Designing a minibinder against a bacterial tautomerase family protein

The target was a bacterial tautomerase family protein.

Target sequence: MPLSKIEVCYSHLPTTVQALMNAVIQAQREVLQIPEHDRHIRYIEHRPEHFWIPPNKSQKYTLIEICMFYGRSIETKKKLYQTLVKNLTELGIPKDDIFILLQEQALENWGIRGGIAASEIDLGFKVEI

Starting binder sequence: GIIIKIRALLKRIAREKARLDKMAKKALKKLKEKGKKNKEAREYYKSKLDGLGDKYYVLDRMQYRAEDELEELLSQ

Backbone model:
């Protein structure tokens, strides 16, 4: 059950916005084996004046933050980065404009299903290292 | 007056933004259908999407400026 954000300052076409959100979710499904209906993603467009772009990046600079369950292996994380980059470049985001941050949280830090710690629930899938 | 002209511009921008997005939906569909099978098709539809995106961005910045100007005028 990852929680994801896409943050930009570029005014993409509405169709591209939906495709970007789907591209991030599909990478998670493929690599992390997440159920299709588990879609927790927000898309945030900042005013250009409020979004400083690092040197040598274009106005299509794209921040992707994913908070996920702790315990995925470095191999899985590397595959996730590669899949995210592949999916976003297909939609016209330059490879060098993609910045990904993973934030891992232990299961007890997820309050779900009306206030139950995820550590106390059978989630129906494996969290593998 | 000027307020009427700004409102007319905003209506035209809205129509053109919608037209560009409809074209983008078609181009993205073609990219998914043909792009996996054909490198030239993939590059063609990716380039078309990029061009539509560039035009949309310009219109969005024009809309933003026009809306700010209209708001300022209506507050006088």
């Amino acid at each position: 059950m990852p929680l994801s954000k896409i943050e930009v300052c570029y005014s993409h076409l509405p169709t591209t916005v939906q495709a970007l959100m789907n591209a991030v979710i599909q990478a998670q499904r493929e690599v992390l084996q997440i159920p299709e209906h588990d879609r927790h993603i927000r898309y945030i467009e900042h005013r250009p004046e409020h979004f400083w772009i690092p040197p040598n990046k274009s106005q299509k600079y794209t921040l992707i933050e994913i908070c996920m369950f702790y315990g995925r292996s470095i191999e899985t994380k590397k595959k996730l980065y590669q899949t995210l980059v592949k999916n976003l470049t297909e939609l016209g985001i330059p490879k060098d404009d993609i910045f990904i941050l993973l934030q891992e949280q232990a299961l007890e830090n997820w309050g779900i299903r009306g206030g139950i710690a995820a550590s106390e629930i059978d989630l129906g899938f494996k969290v593998e290292i | 007056g000027i307020i009427i002209k700004i409102r007319a511009l905003l209506k035209r921008i809205a129509r053109e933004k919608a037209r560009l997005d409809k074209m983008a939906k078609k181009a993205l569909k073609k990219l998914k259908e043909k792009g996996k099978k054909n490198k030239e098709a993939r590059e063609y539809y990716k380039s078309k999407l990029d061009g539509l995106g560039d035009k949309y961005y310009v219109l969005d910045r024009m809309q933003y400026r026009a809306e700010d100007e209209l708001e300022e005028l209506l507050s006088q």

All structures and changes in binding described here were predicted by computation, not measured.

The first step, Lys25Val in the binder's first helix, was predicted to hurt binding. Valine still lay against target Thr15, as lysine had, but binder Arg42 lost its salt bridge to target Glu90 and binder Tyr64 no longer rested on target Arg47. Lysine may suit this spot because it is longer and favors a helix more than valine does. The starting design remained the baseline.

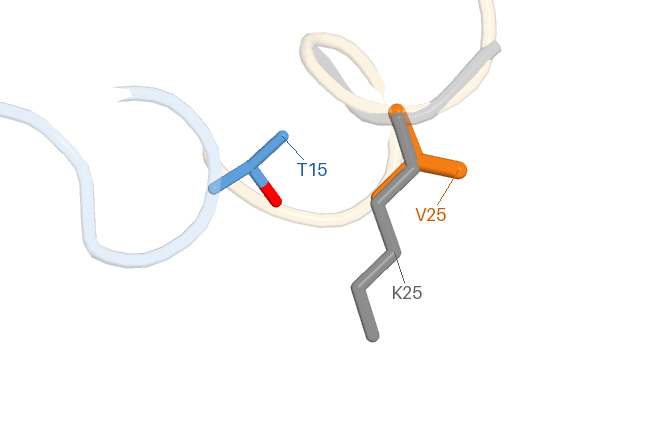
Lys25Val beside target Thr15, with the old side chain in gray, the new one in orange and the target in blue. These views use one predicted model apiece and draw its polar contacts as dashes; the text follows the consensus of the predictions, so the two can differ.

Gly1Ser was expected to leave the complex about as stable as before. Neither residue made lasting contact with the target from this loop at the binder's tip. The salt bridge from binder Arg42 to target Glu90 vanished again, suggesting that it mattered little. The substitution was not kept.

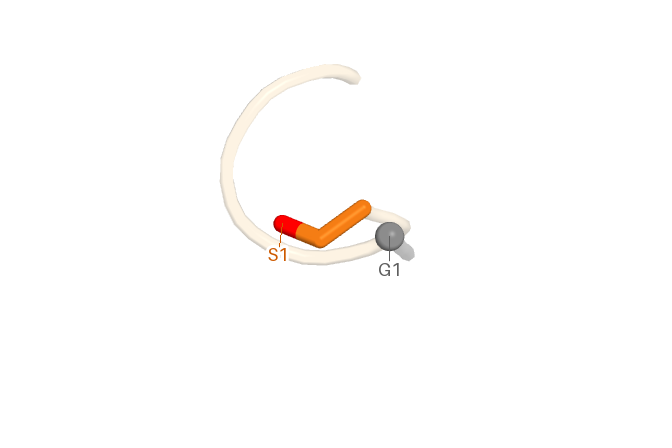
Gly1Ser, with no target residue near enough to be drawn.

With Asp60Ser/Arg61Glu in the second helix, the modelled binder appeared to bind far less tightly, and it could not be placed reliably on the target. Binder Asp60 had hydrogen-bonded to target Ser11, close to the like charge of target Glu45, while binder Arg61 had leaned on target Pro48. Glutamate shortened that side chain and reversed its charge near an acidic residue, a plausible cost, but this pair alone could not assign blame.

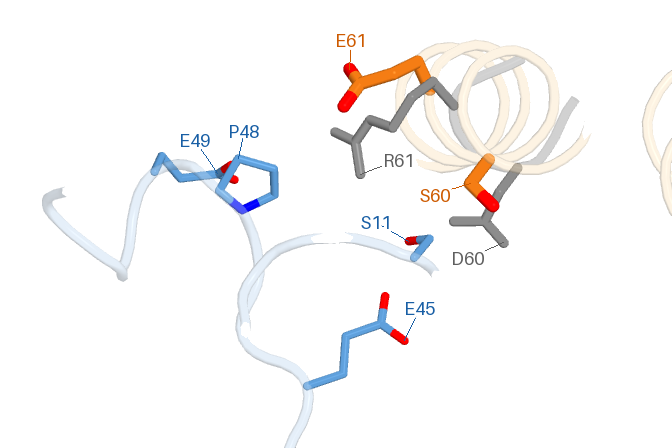
Asp60Ser/Arg61Glu with target Ser11, Glu45, Pro48 and Glu49.

Ala24Gly/Asp60Ser was predicted to neither help nor hurt. In the first helix, glycine gave up alanine's packing against target Leu13 and only grazed Leu13 and Thr15. Serine kept the hydrogen bond to target Ser11 without a negative charge near Glu45. Binder Lys46 gained a hydrogen bond to the backbone of target Thr89, binder Asp54 a salt bridge to target Lys60, and binder Tyr64 a hydrogen bond to target Glu45. Gains and losses may have balanced, and the baseline stayed.

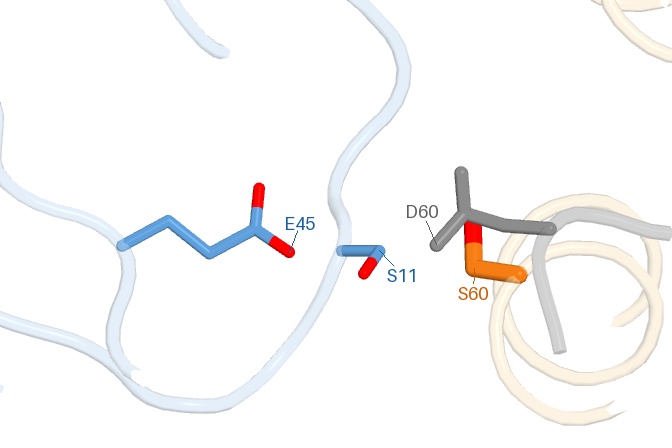
The Asp60Ser substitution of this pair, with target Ser11 and Glu45.

Ala24Ser/Tyr57Gly was expected to weaken the complex greatly, and it yielded no trustworthy binding arrangement. Binder Tyr57, in the second helix, had laid its ring against target Tyr10 and Ser11. Glycine removed that surface and tends to loosen helices, making it the likelier cause, although serine also put a polar group beside the hydrophobic target Leu13.

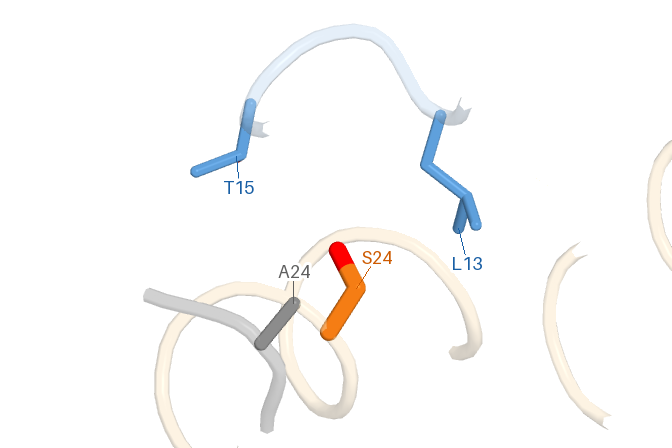
The Ala24Ser substitution of this pair, with target Leu13 and Thr15.

With Ala24Gly alone, the binder appeared in the prediction to hold the target about as tightly as the baseline did. Firm contact with target Leu13 again became slight. The links from binder Lys46 to target Thr89 and binder Asp54 to target Lys60 returned, while the Arg42 salt bridge was lost. Alanine's methyl group seemed dispensable, but the substitution was not adopted at this step.

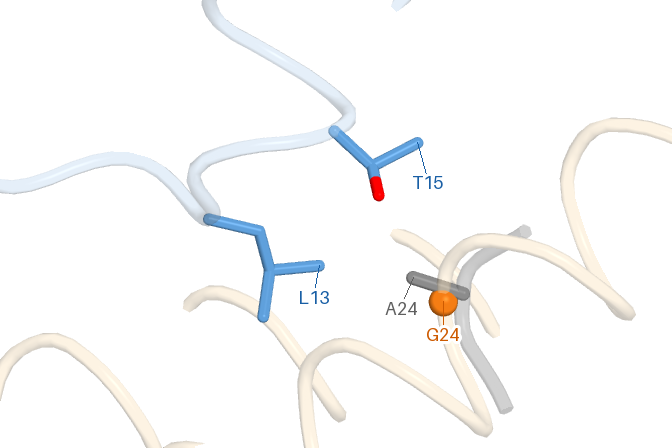
Ala24Gly with target Leu13 and Thr15.

Asp21Phe/Arg61Lys hurt predicted binding severely, leaving the binder's position uncertain. Binder Asp21, in the first helix, had sat against target Pro14 and hydrogen-bonded to both the backbone and side chain of Thr15, at the start of a target helix. A carboxylate suits the exposed backbone NH groups of such a site, whereas phenylalanine cannot replace those bonds. Lysine preserved the charge near target Pro48 and looked milder, though its effect was not isolated.

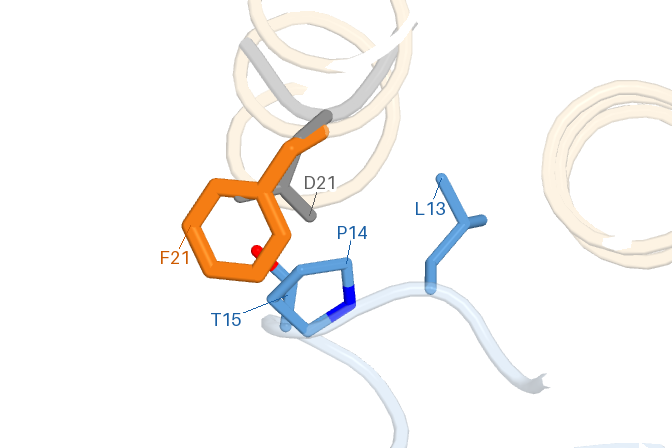
Asp21Phe laid onto the baseline's pose, with target Leu13, Pro14 and Thr15.

Asp60Ser by itself was expected to leave the complex essentially unchanged in strength. This time serine only brushed target Ser11, while binder Tyr64 hydrogen-bonded to target Glu45 and binder Asp68 formed a salt bridge with target Arg47. The baseline stayed. Since serine was tolerated, the earlier failure of Asp60Ser/Arg61Glu probably came from the glutamate.

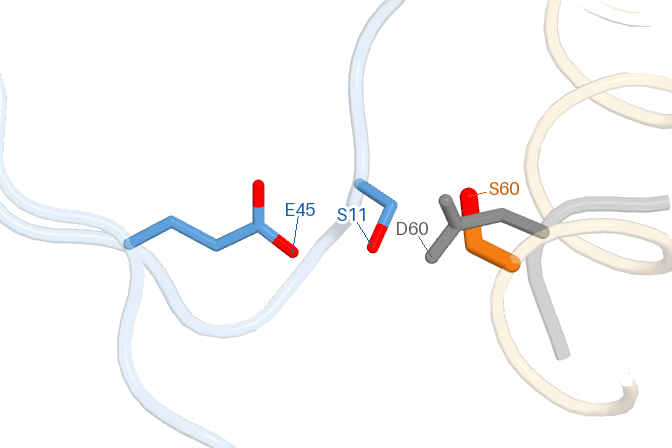
Asp60Ser with target Ser11 and Glu45.

With Gly53Ser/Tyr56Leu, both in the second helix, the modelled binder appeared to bind much less tightly and had no dependable placement. Binder Tyr56 had stretched along target Ser11, His12, Leu13 and Pro14, a span that leucine would struggle to cover. Binder Gly53 had lain just within reach of target Tyr10 and Leu13, so serine might also have crowded the interface.

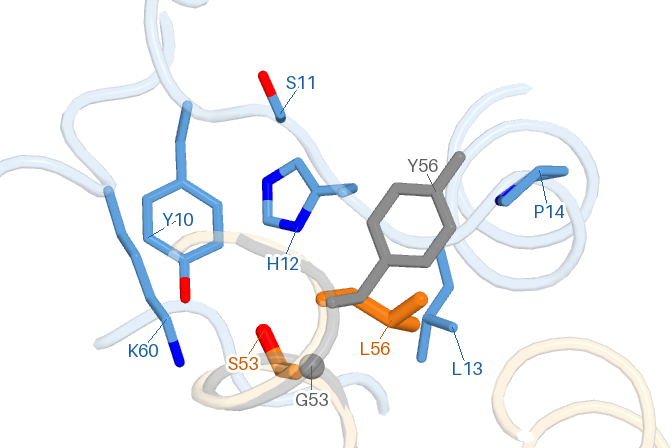
Gly53Ser/Tyr56Leu laid onto the baseline's pose, with target Tyr10, Ser11, His12, Leu13, Pro14 and Lys60.

Asp50Val, in the second helix, was predicted to help binding. Like aspartate, valine made only glancing contact with target Lys60 and Gly92. Binder Lys46 gained its hydrogen bond to the target Thr89 backbone, and binder Asp54 its salt bridge to target Lys60. Both had appeared in neutral variants too, so the contacts did not fully explain the gain. Perhaps a nonpolar side chain was easier to shield from water here. This design became the baseline.

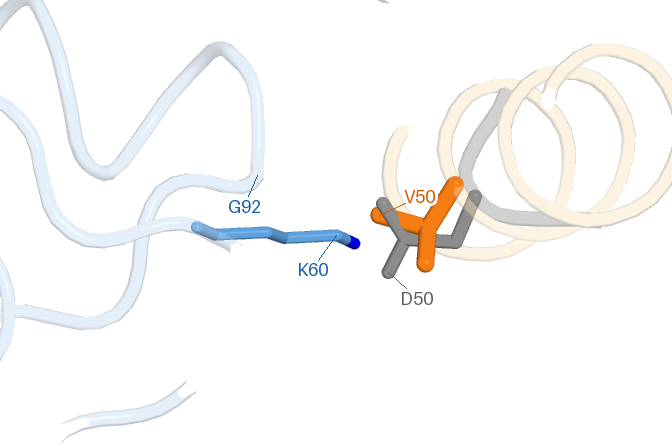
Asp50Val with target Lys60 and Gly92.

Ala24Asp was expected to weaken the complex. Aspartate kept the contact with target Leu13 and added hydrogen bonds to the backbone and side chain of target Thr16. Binder Leu28 also reached target Ala19, and the backbone at binder Gly53 and Asp54 hydrogen-bonded to target Tyr10. These added contacts could not account for a loss. One possibility is that partly burying a charge beside Leu13 cost more than the bonds repaid. Alanine stayed.

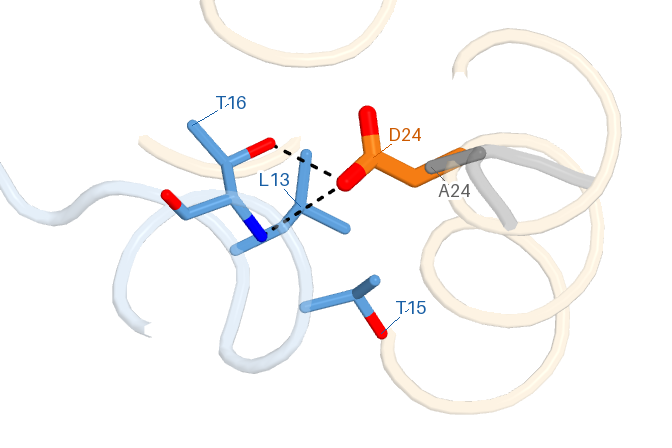
Ala24Asp with target Leu13, Thr15 and Thr16.

With Asp54Val, the binder appeared far weaker in the prediction, and no convincing complex emerged. In the middle of the second helix, binder Asp54 had hydrogen-bonded to target Tyr10 and paired with the positive charge of target Lys60. Valine could do neither, which probably explained the loss. The same exchange had been favorable one helical turn away, where aspartate had no such bonds to lose.

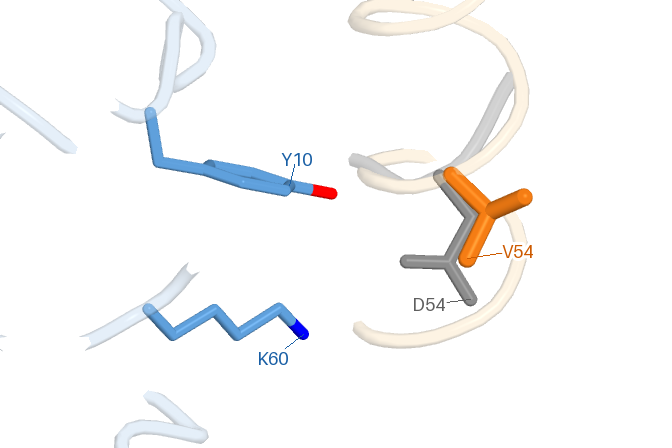
Asp54Val laid onto the baseline's pose, with target Tyr10 and Lys60.

Leu20Ile/Tyr56Leu was predicted to hurt binding badly, and the binder again could not be positioned with confidence. Binder Leu20, in the first helix, had made only marginal contact with target Leu13, whereas Tyr56 had covered the stretch from target Ser11 to Pro14. Tyr56Leu was never tested alone, but its failure with two different partners pointed to the missing aromatic ring.

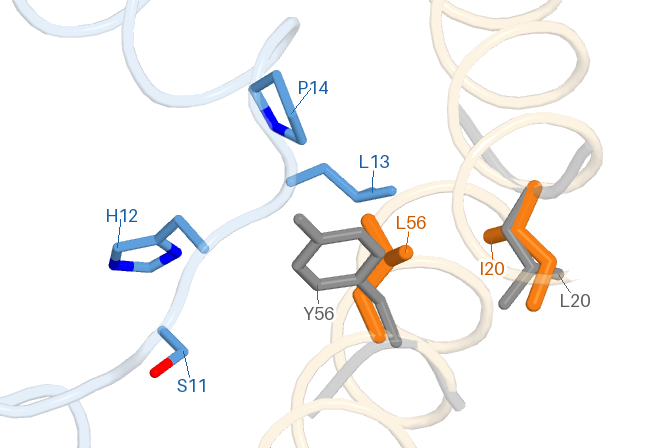
Leu20Ile/Tyr56Leu laid onto the baseline's pose, with target Ser11, His12, Leu13 and Pro14.

Ala24Gly, now made alongside Val50, was expected to strengthen the complex. Glycine once more only skimmed target Leu13 and Thr15, but binder Val50 now settled against target Gly92. Removing the methyl group may have let the binder seat itself slightly differently, bringing the valine into use. A substitution that had been neutral in the starting design was thus favorable in this one, and the variant became the baseline.

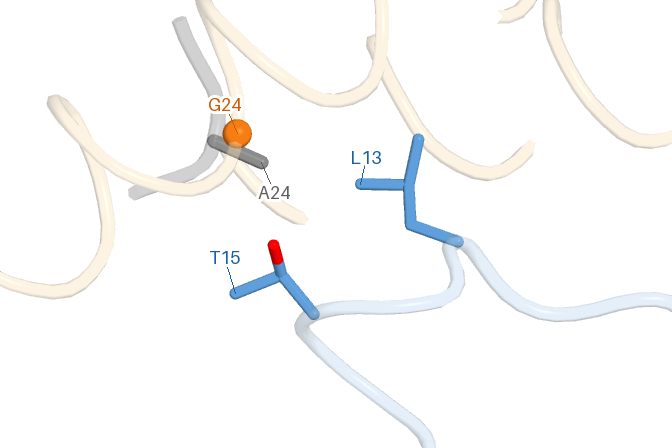
Ala24Gly in the Val50 design, with target Leu13 and Thr15.

With Tyr57His/Asp60Ser, the modelled binder appeared to bind more tightly. Histidine kept a ring against target Tyr10 and replaced tyrosine's packing on target Ser11 with a hydrogen bond to that residue's backbone. Serine made little contact with Ser11 but removed the negative charge near target Glu45. Binder Tyr64 lost its hydrogen bond and packing with target Arg47, which therefore seemed inessential. Asp60Ser had been neutral in the starting design, hinting at a role for histidine, but the two were not separated on this baseline. Both were carried forward.

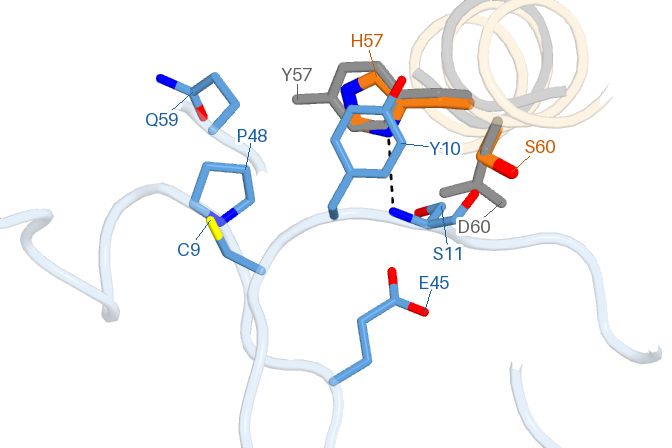
Tyr57His/Asp60Ser with target Cys9, Tyr10, Ser11, Glu45, Pro48 and Gln59.

Leu28Lys/Leu52Ile hurt predicted binding greatly. Binder Leu28, in the first helix, had rested on target Thr15, but lysine scarcely reached Thr15 or Ala19. Binder Asp21 lost its hydrogen bonds to Thr15, and binder Lys25 lost contact with it too. On the second helix, Ile52 pressed against target Leu13 more closely than leucine had, Lys46 gained a salt bridge to target Glu90, Ser60 hydrogen-bonded to target Ser11 and Tyr64 returned to target Arg47. These gains apparently could not offset the lost grip on Thr15, which either substitution might have caused. The baseline stayed.

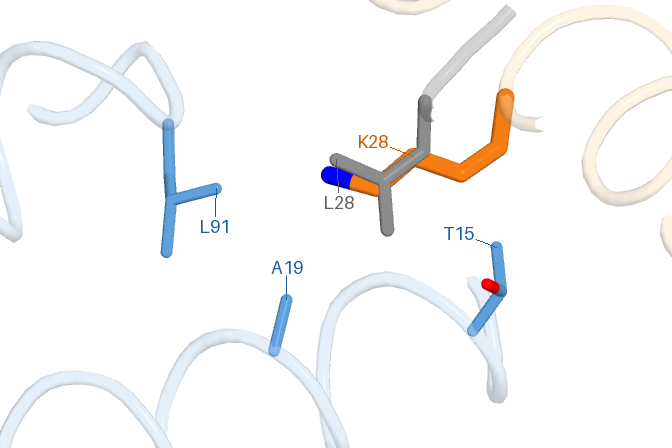
The Leu28Lys substitution of this pair, with target Thr15, Ala19 and Leu91.

Asp21Tyr was expected to weaken the complex greatly. Tyrosine lay against target Pro14 and Thr15 but made none of aspartate's hydrogen bonds to Thr15. This single substitution suggested that packing could not replace those bonds, in keeping with the earlier result for the pair containing Asp21Phe. It was not kept.

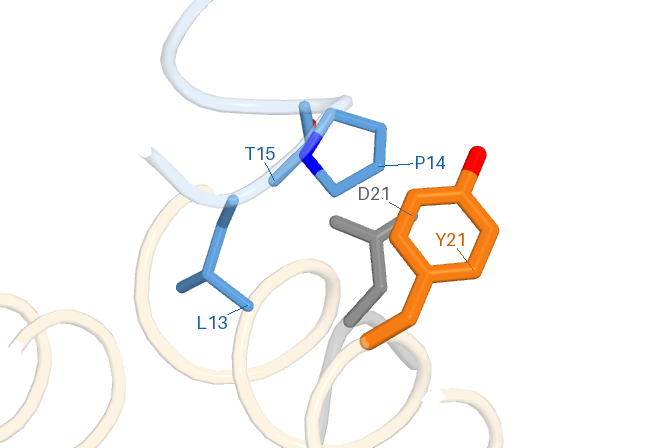
Asp21Tyr with target Leu13, Pro14 and Thr15.

The best design overall carried Ala24Gly/Asp50Val/Tyr57His/Asp60Ser. It was predicted to bind far better than the starting design, and its interface was modelled with confidence.

Final binder sequence: GIIIKIRALLKRIAREKARLDKMGKKALKKLKEKGKKNKEAREYYKSKLVGLGDKYHVLSRMQYRAEDELEELLSQ

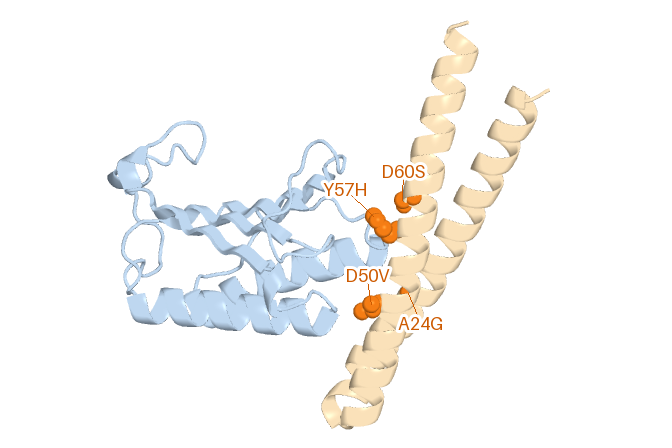
The final complex, with the target in pale blue, the binder in pale orange and the side chains that differ from the start as orange spheres.

The predictions favor a binder that holds the target's Tyr10 to Leu13 loop and the start of the following helix. On the binder's first helix, they favor Asp21 hydrogen-bonding to target Thr15, with Lys25 and probably Leu28 lying against the same residue. Position 24 does best small, with glycine preferred once Val50 is present.

On the second helix, they favor Asp54 to engage target Tyr10 and Lys60, and a nonpolar valine at position 50 against target Gly92. Evidence from paired substitutions supports a broad aromatic Tyr56 along target Ser11 to Pro14, a ring at position 57 against target Tyr10, and Arg61 on target Pro48. Histidine at 57, bonding to the target Ser11 backbone, did best together with a neutral serine at 60. Binder Lys46 adds a hydrogen bond to the target Thr89 backbone, while contacts with target Glu90 and Arg47 appear optional.

The predictions argue against an aromatic residue at binder position 21, aspartate at 24, valine at 25 or 54 and, less directly, leucine at 56, glycine at 57 or glutamate at 61. They favor preserving the bonds to target Thr15, Tyr10 and Lys60 over simply adding contacts elsewhere.